# Designing a minibinder for ribosomal RNA large subunit methyltransferase H

The target is ribosomal RNA large subunit methyltransferase H from a Flavobacteriales bacterium.

Target sequence: MQYKLLIFTIIMKLRFIFLGKKNSKPFDQKISDYKQRLSRYVKLDCLSFDDSNLSKLEHKVISQIKNHDKLIVLDEKGDEFSTVNFSKFINNHIMQNQSLVFLIGNAHGVPLNIRNKANYLMSLSKMTLPHMFARLIILEQSYRAFCILNNHPYHHE

Starting binder sequence: MKDKEELAEVLKEIFKGFTKKEMLKEFLKADDEEKEKLKENIEVIQKFQEFVIVFAKVYEEHN

In silico complex, binder last:
Amino acid sequence: MQYKLLIFTIIMKLRFIFLGKKNSKPFDQKISDYKQRLSRYVKLDCLSFDDSNLSKLEHKVISQIKNHDKLIVLDEKGDEFSTVNFSKFINNHIMQNQSLVFLIGNAHGVPLNIRNKANYLMSLSKMTLPHMFARLIILEQSYRAFCILNNHPYHHE
Amino acid sequence: MKDKEELAEVLKEIFKGFTKKEMLKEFLKADDEEKEKLKENIEVIQKFQEFVIVFAKVYEEHN
Repeated sequence: MQYKLLIFTIIMKLRFIFLGKKNSKPFDQKISDYKQRLSRYVKLDCLSFDDSNLSKLEHKVISQIKNHDKLIVLDEKGDEFSTVNFSKFINNHIMQNQSLVFLIGNAHGVPLNIRNKANYLMSLSKMTLPHMFARLIILEQSYRAFCILNNHPYHHE
Repeated sequence: MKDKEELAEVLKEIFKGFTKKEMLKEFLKADDEEKEKLKENIEVIQKFQEFVIVFAKVYEEHN
């Protein structure tokens, strides 16, 4: 148990893929802050792709997803998780040594060929959120999940 | 996030320190063509109104 958990922490990786335009400077700085907070718990990176050629966009994104990765596409029709259940979802994949790739689409969503490769469709809320906010929200929710798993007081519920 | 209370708490945390103008600017950063498509979609407009209500609540709680 303990030895296996240390291995998961060392080799598990979170990848966040953002499609579309860059956030404004204040929001981009907040994204960087959550990315830094997350890095205390897990290796992660954030990749951005903005390409009007759908085929090139699909190719770029798919090339960043390895065979053993679990692809989570954010989609309003996906499964909703409470904050606590999302932390349990994260922990389950840590225990199985599975890296996670979160994909946040642009204003038009996620291309069908990429969506069809998803292991999970996940919804942040029943409310349709602008994709620019969704990027920050998934990073915050991921940080909160690790805080719950490590008994950090950030989550007080 | 399953309910409006969880969403409101998350938005309150992530938008802490942002002005209403900064938040609206970020929402409207989509190009003009995308904004016109959003305006034409009644469902998106209705859900945007719900978001504005949550945003106003978060803003008022911090002023």

All structures and binding outcomes here are computed, not measured, and may be mistaken.

## Around the binder's first helix and the adjoining loop

The first candidate carries F15V and K47S, and is predicted to bind about as well as the starting design. The starting binder cannot be placed reliably on the target, so there are no earlier contacts to compare. In the variant, binder Val15 just grazes target Phe133, and Ser47, in the third helix, has no lasting partner. Neither substitution is kept.

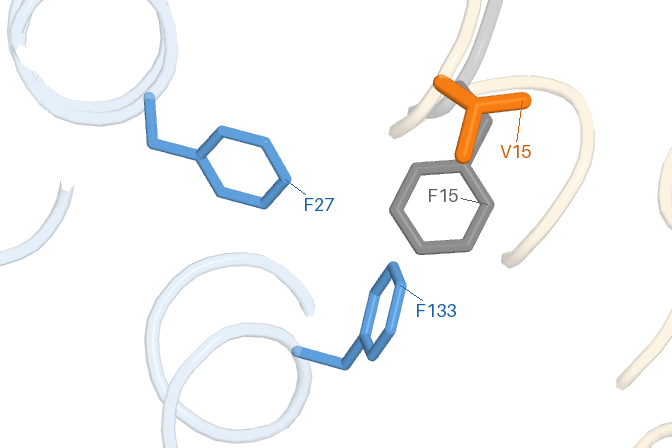
F15V beside target Phe27 and Phe133, with the old side chain in gray, the new one in orange and target residues in blue. Here and below, any dashes link polar atoms that lie close in one sampled model; the discussion ignores those that don't recur across predictions.

The predicted affinity of the K16N variant comes out even with the start. Binder Asn16, in the loop, hydrogen-bonds to target Lys30 through its backbone, an interaction that needs no particular side chain. Lys16 stays.

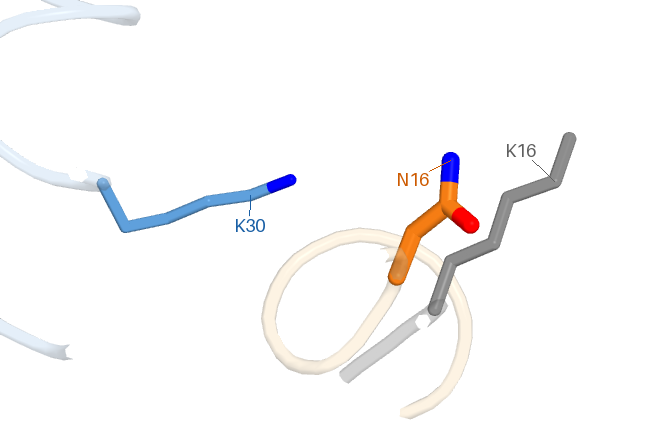
K16N with target Lys30.

Binding after F18H and E22L is predicted to be weaker. The binder's loop gets a more polar ring, and its second helix trades an acid for a hydrophobic side chain. With no dependable placement before or after, contacts cannot explain the loss, and both substitutions are dropped.

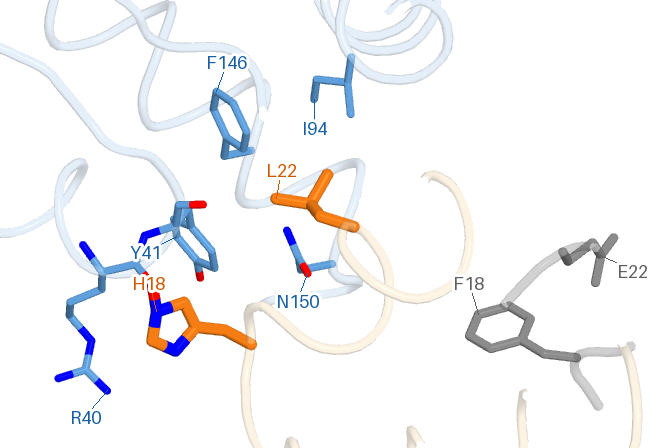
F18H and E22L with target Arg40, Tyr41, Ile94, Phe146 and Asn150, the old binder overlaid on the new pose.

My read on I14F with E26D is a loss in predicted affinity. A bulky ring replaces a branched side chain in the binder's first helix, and an acid in the second is shortened by a carbon. The binding mode remains uncertain, and I cannot blame either substitution alone. Neither is retained.

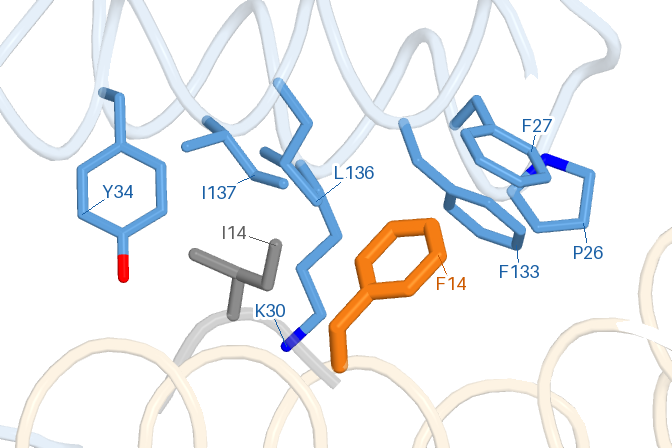
I14F among target Phe27, Lys30, Tyr34, Phe133, Leu136 and Ile137.

E26Q with F51I is expected to make a poorer binder than the start. The pair removes a charge from the binder's second helix and an aromatic ring from its third. There is no trustworthy geometry to show which matters, and the starting sequence stands.

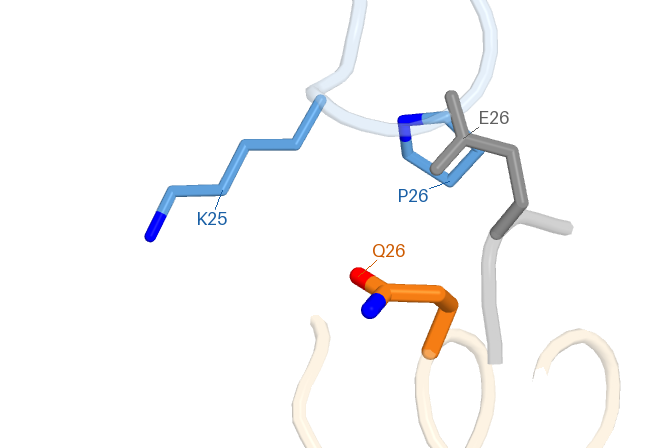
E26Q near target Lys25 and Pro26, with the old binder overlaid on the new pose.

The modeled complex suggests that F15Y with E50L loosens binding. Binder position 15 gains a hydroxyl, while position 50 exchanges a carboxylate for hydrocarbon. Burying an unpaired hydroxyl can be costly, but with the placement unresolved that is only a guess. The pair is set aside.

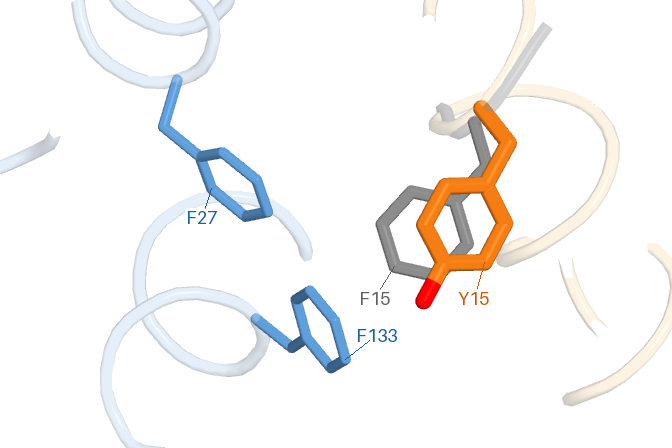
F15Y beside target Phe27 and Phe133.

Relative to the start, the candidate with I14T and F18H is predicted to bind worse, and it is discarded. Both substitutions make the binder more polar around the end of its first helix, and no clear binding mode emerges. This is the second predicted loss involving His18, which hints that phenylalanine suits the loop better, though neither candidate isolates it.

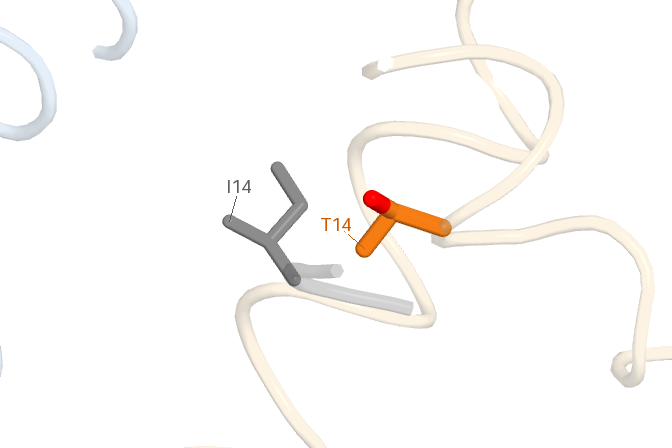
I14T with the old binder overlaid on the new pose and no target residue near enough to draw.

## The binder's second helix and its neighbors

Set against the start, the computed affinity of the E26V variant comes out even. Binder Val26 rests against target Phe27, a reasonable pairing of hydrophobic side chains that brings no evident advantage. Glu26 stays.

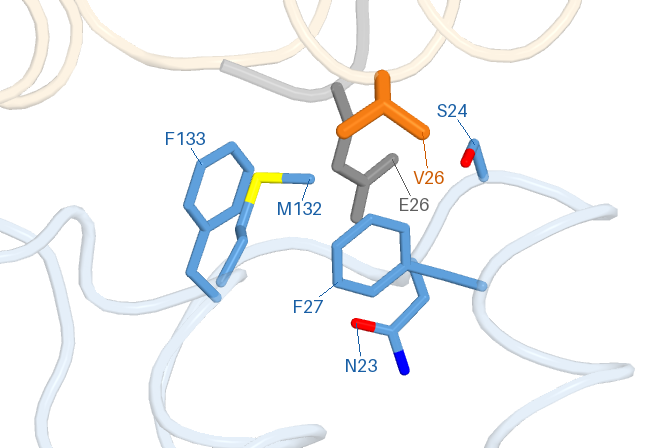
E26V with target Asn23, Ser24, Phe27, Met132 and Phe133.

Binding after K29T and K47Y is expected to be about the same. Binder Thr29 only brushes target Lys21, and binder Tyr47 makes no consistent contact. Neither new side chain appears to add much interface, and neither is kept.

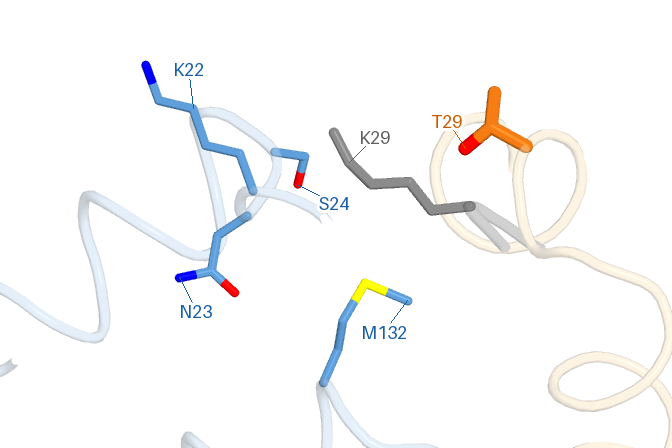
K29T near target Lys22, Asn23, Ser24 and Met132.

For K16Y with E26V, my read is no real difference in predicted affinity. The binder gains an aromatic ring in its loop and loses a charge at each position, but its placement is too uncertain to assign contacts. The start remains the best design so far.

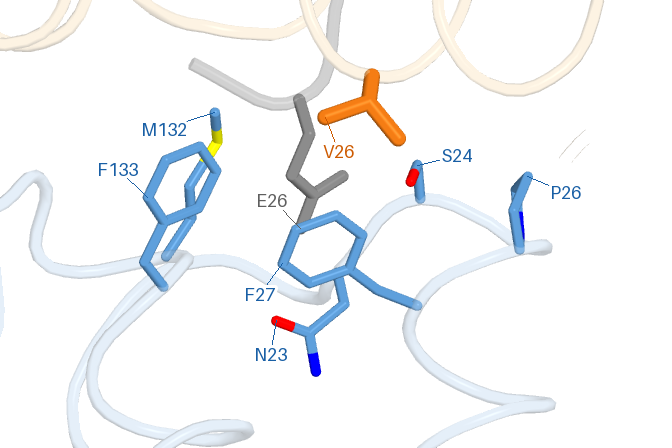
E26V among target Asn23, Ser24, Pro26, Phe27, Met132 and Phe133.

E33A with E34D is expected to make a better binder than the start. The binder now takes a defined position, with its Ala33 against target Ala107. Binder Asp34 sits against target Ala107, Pro130 and His131, and hydrogen-bonds to both the backbone and the side chain of that histidine.

His131 lies at the start of a target helix, where exposed backbone amides welcome a carboxylate, and the shorter aspartate may present one more precisely than glutamate. That is an inference, since the substitutions arrive together. Both are carried forward.

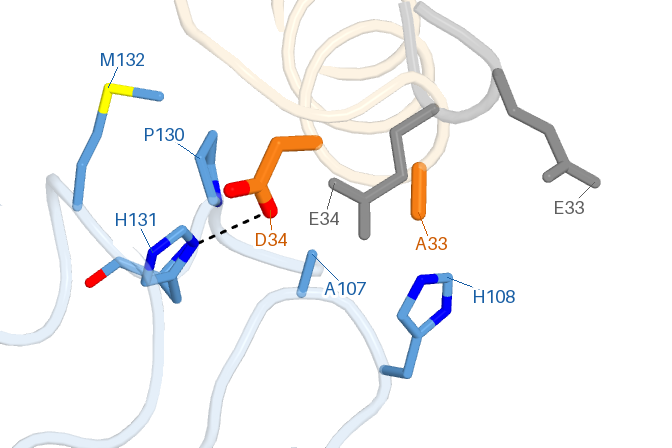
E33A and E34D with target Ala107, His108, Pro130, His131 and Met132, the old binder overlaid on the new pose.

The modeled complex suggests that L7M leaves binding essentially unchanged from the best design so far. Leu7, in the binder's first helix, already lies against target Met127 and Leu129. Methionine keeps those contacts and also reaches target Ile137, but the patch seems adequately served by either hydrophobic side chain. Leu7 stays.

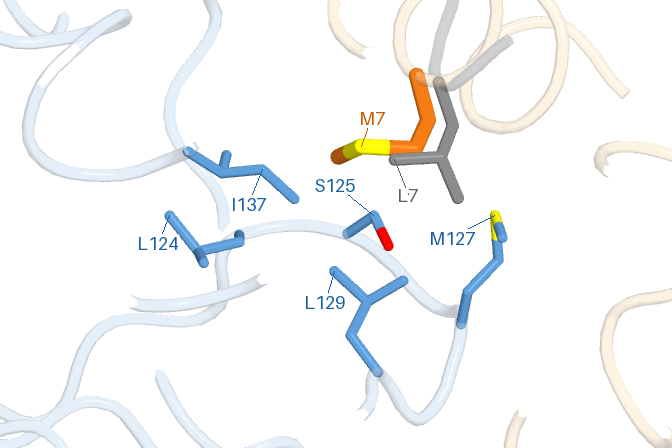
L7M among target Leu124, Ser125, Met127, Leu129 and Ile137.

Relative to the best design so far, K29A is predicted to bind about the same. Binder Lys29 hydrogen-bonds through its backbone to target Lys21, and through its side chain to the backbone of target Lys22. Alanine only skims Lys21. Binder Leu11 also loses target Ile137, and binder Glu26 loses its contacts with target Met132 and the Ser24 backbone. The contacts do not explain why this costs so little. Lys29 is retained.

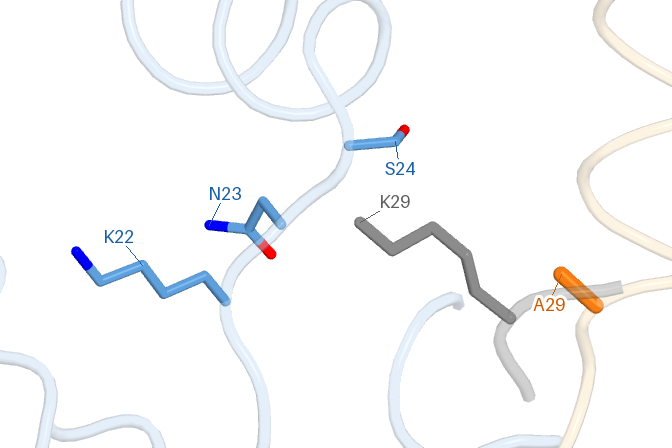
K29A beside target Lys22, Asn23 and Ser24.

## The binder's third helix and the target loop around Thr128

The predicted affinity of the V44R variant comes out far ahead of the best design so far. Binder Val44 touches target Met127, whereas the long, positively charged arginine forms a salt bridge with target Glu76.

The whole binder also shifts. Its Lys47 now lies against target Met127 and makes a backbone-to-backbone hydrogen bond with target Thr128, and its Val10 meets target Glu140. In exchange, binder Leu11, Glu22 and Glu26 give up contacts with target Ile137, Pro26 and the Ser24 backbone, respectively. The gain plausibly reflects both the charge pair and the new seating. Arg44 is carried forward.

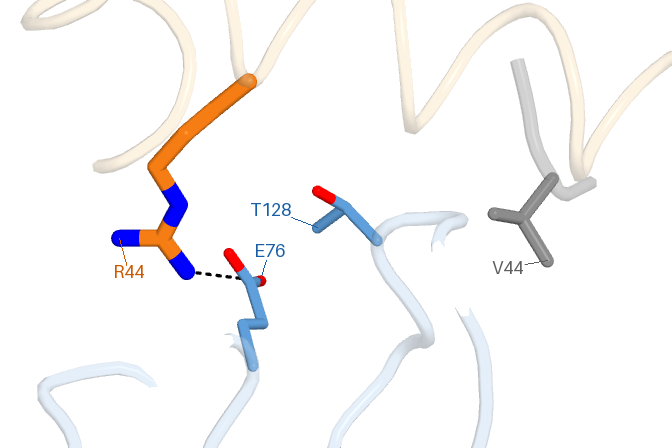
V44R with target Glu76 and Thr128, the old binder overlaid on the new pose.

Binding after F48T is predicted to be much weaker. The ring of binder Phe48 covers target Thr128 and Pro130, while threonine scarcely reaches Thr128 and loses the proline. Aromatic faces stack well on proline rings, and a small polar side chain presumably leaves that surface uncovered. A new hydrogen bond from binder Lys37 to the backbone of target Ala107 evidently does not compensate. Phe48 stays.

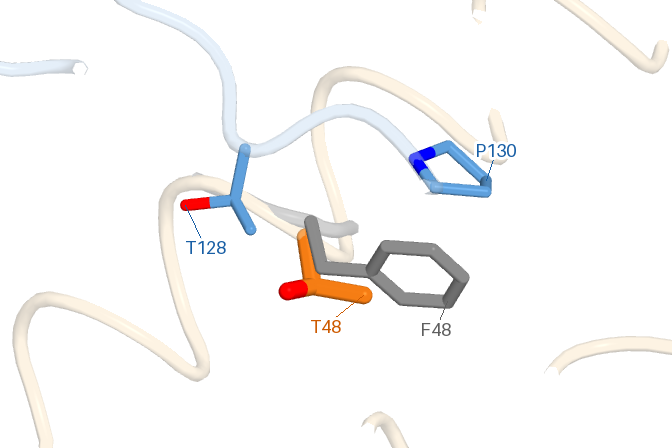
F48T beside target Thr128 and Pro130.

## The binder's amino terminus and positions along its helices

My read on K2L with K47G is a gain in predicted affinity. Binder Lys2 leans on target Glu80. Leu2 instead rests against target Gln141, and its backbone hydrogen-bonds to target Ser125 and to the backbone of target Leu124. At binder position 47, glycine gives up packing against target Met127 and Thr128 but preserves the main-chain bond to Thr128.

The backbone of binder Arg44 gains a bond to Thr128 too, while binder Ile14, Phe48 and Phe51 lose touch with target Glu140, Thr128 and Met127, respectively. I suspect the added backbone bonding outweighs the lost packing, though the credit cannot be divided between the substitutions. Both are kept.

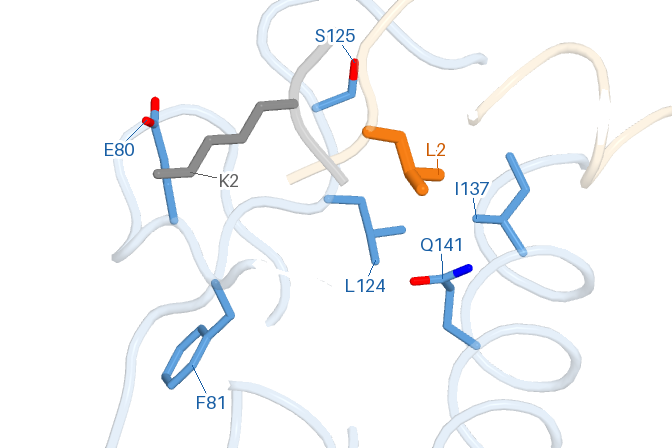
K2L among target Glu80, Phe81, Leu124, Ser125, Ile137 and Gln141.

M1G with D31A is expected to give a better binder than the best design so far. Binder Met1 lies against target Glu80 and Lys126 and shares a backbone hydrogen bond with target Phe81. Glycine sheds the packing, keeps that bond and adds another from its backbone to Glu80. Binder Ile14 also regains target Glu140.

Binder position 31 has no steady partner as either residue. Glycine may let the terminus settle more closely, or alanine may stabilize the second helix, and this candidate cannot distinguish the two. Both substitutions are carried forward.

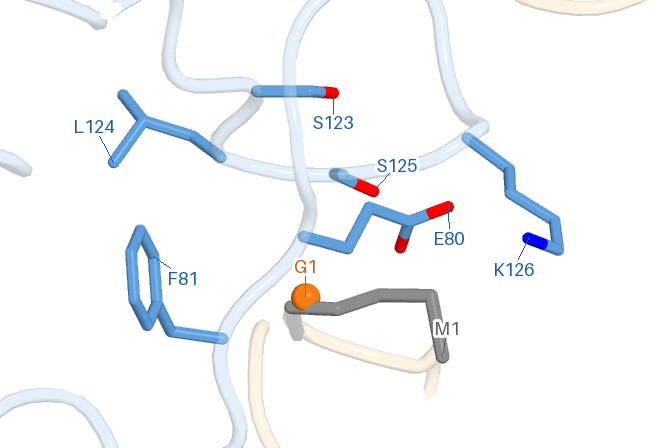
M1G with target Glu80, Phe81, Ser123, Leu124, Ser125 and Lys126.

The modeled complex suggests that Q46K does not appreciably change binding. Neither side chain at this position in the binder's third helix engages the target, so the added charge seems to find no partner. The contact between binder Ile14 and target Glu140 disappears without evident cost. Gln46 stays.

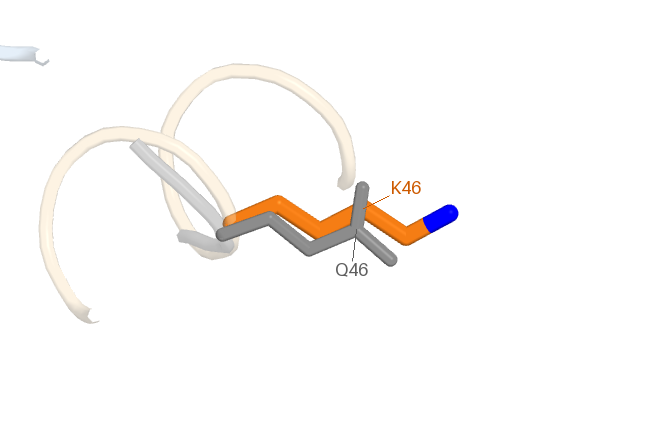
Q46K, with no target residue near enough to draw.

Relative to the best design so far, A30S is predicted to bind about the same. In the binder's second helix, alanine and serine both nestle against target Pro130 and Phe133. The site apparently accepts either small residue and gains nothing from the hydroxyl, so Ala30 stays.

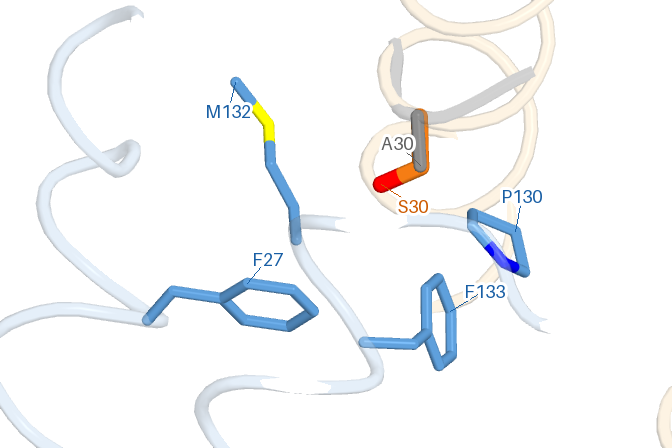
A30S among target Phe27, Pro130, Met132 and Phe133.

## The whole interface

The best design overall carries M1G, K2L, D31A, E33A, E34D, V44R and K47G. It is predicted to bind far better than the start, with a confidently modeled interface.

Final binder sequence: GLDKEELAEVLKEIFKGFTKKEMLKEFLKAADADKEKLKENIERIQGFQEFVIVFAKVYEEHN

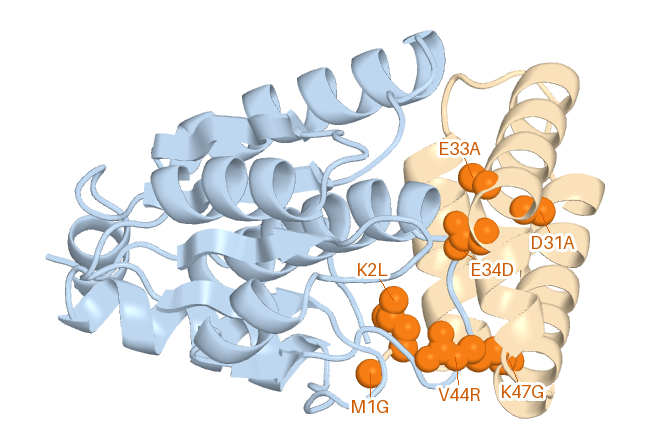
The final complex, with the target in pale blue, the binder in pale orange and side chains that differ from the start as orange spheres.

The predictions favor a broad hydrophobic face on the binder. Its Leu7 covers target Met127 and Leu129, and its Leu11, Phe15, Ala30, Phe51 and Phe55 gather around target Phe133. Binder Ile14 meets target Tyr34, Leu136 and Ile137, while binder Phe18 meets target Pro26, Phe27 and Lys30. The clearest case for a large hydrophobic side chain is binder Phe48, over target Pro130. Binder position 7 accepts leucine or methionine, and position 30 alanine or serine.

Around that face, the models favor well-placed polar anchors: arginine at binder position 44 for target Glu76, and aspartate at 34, introduced alongside Ala33, for target His131. They also favor backbone pairing, with binder Gly1, Leu2 and Gly47 bonding to target Phe81, Leu124 and Thr128, respectively, although each of those residues arrives with a second substitution.

The change most clearly disfavored is replacing binder Phe48 with a small polar residue. Altering binder Ile14, Phe18 or Phe51 also deserves caution, on the weaker evidence of paired substitutions in uncertain poses. The single substitutions tried at binder positions 16, 26, 29 and 46 make little difference to predicted binding.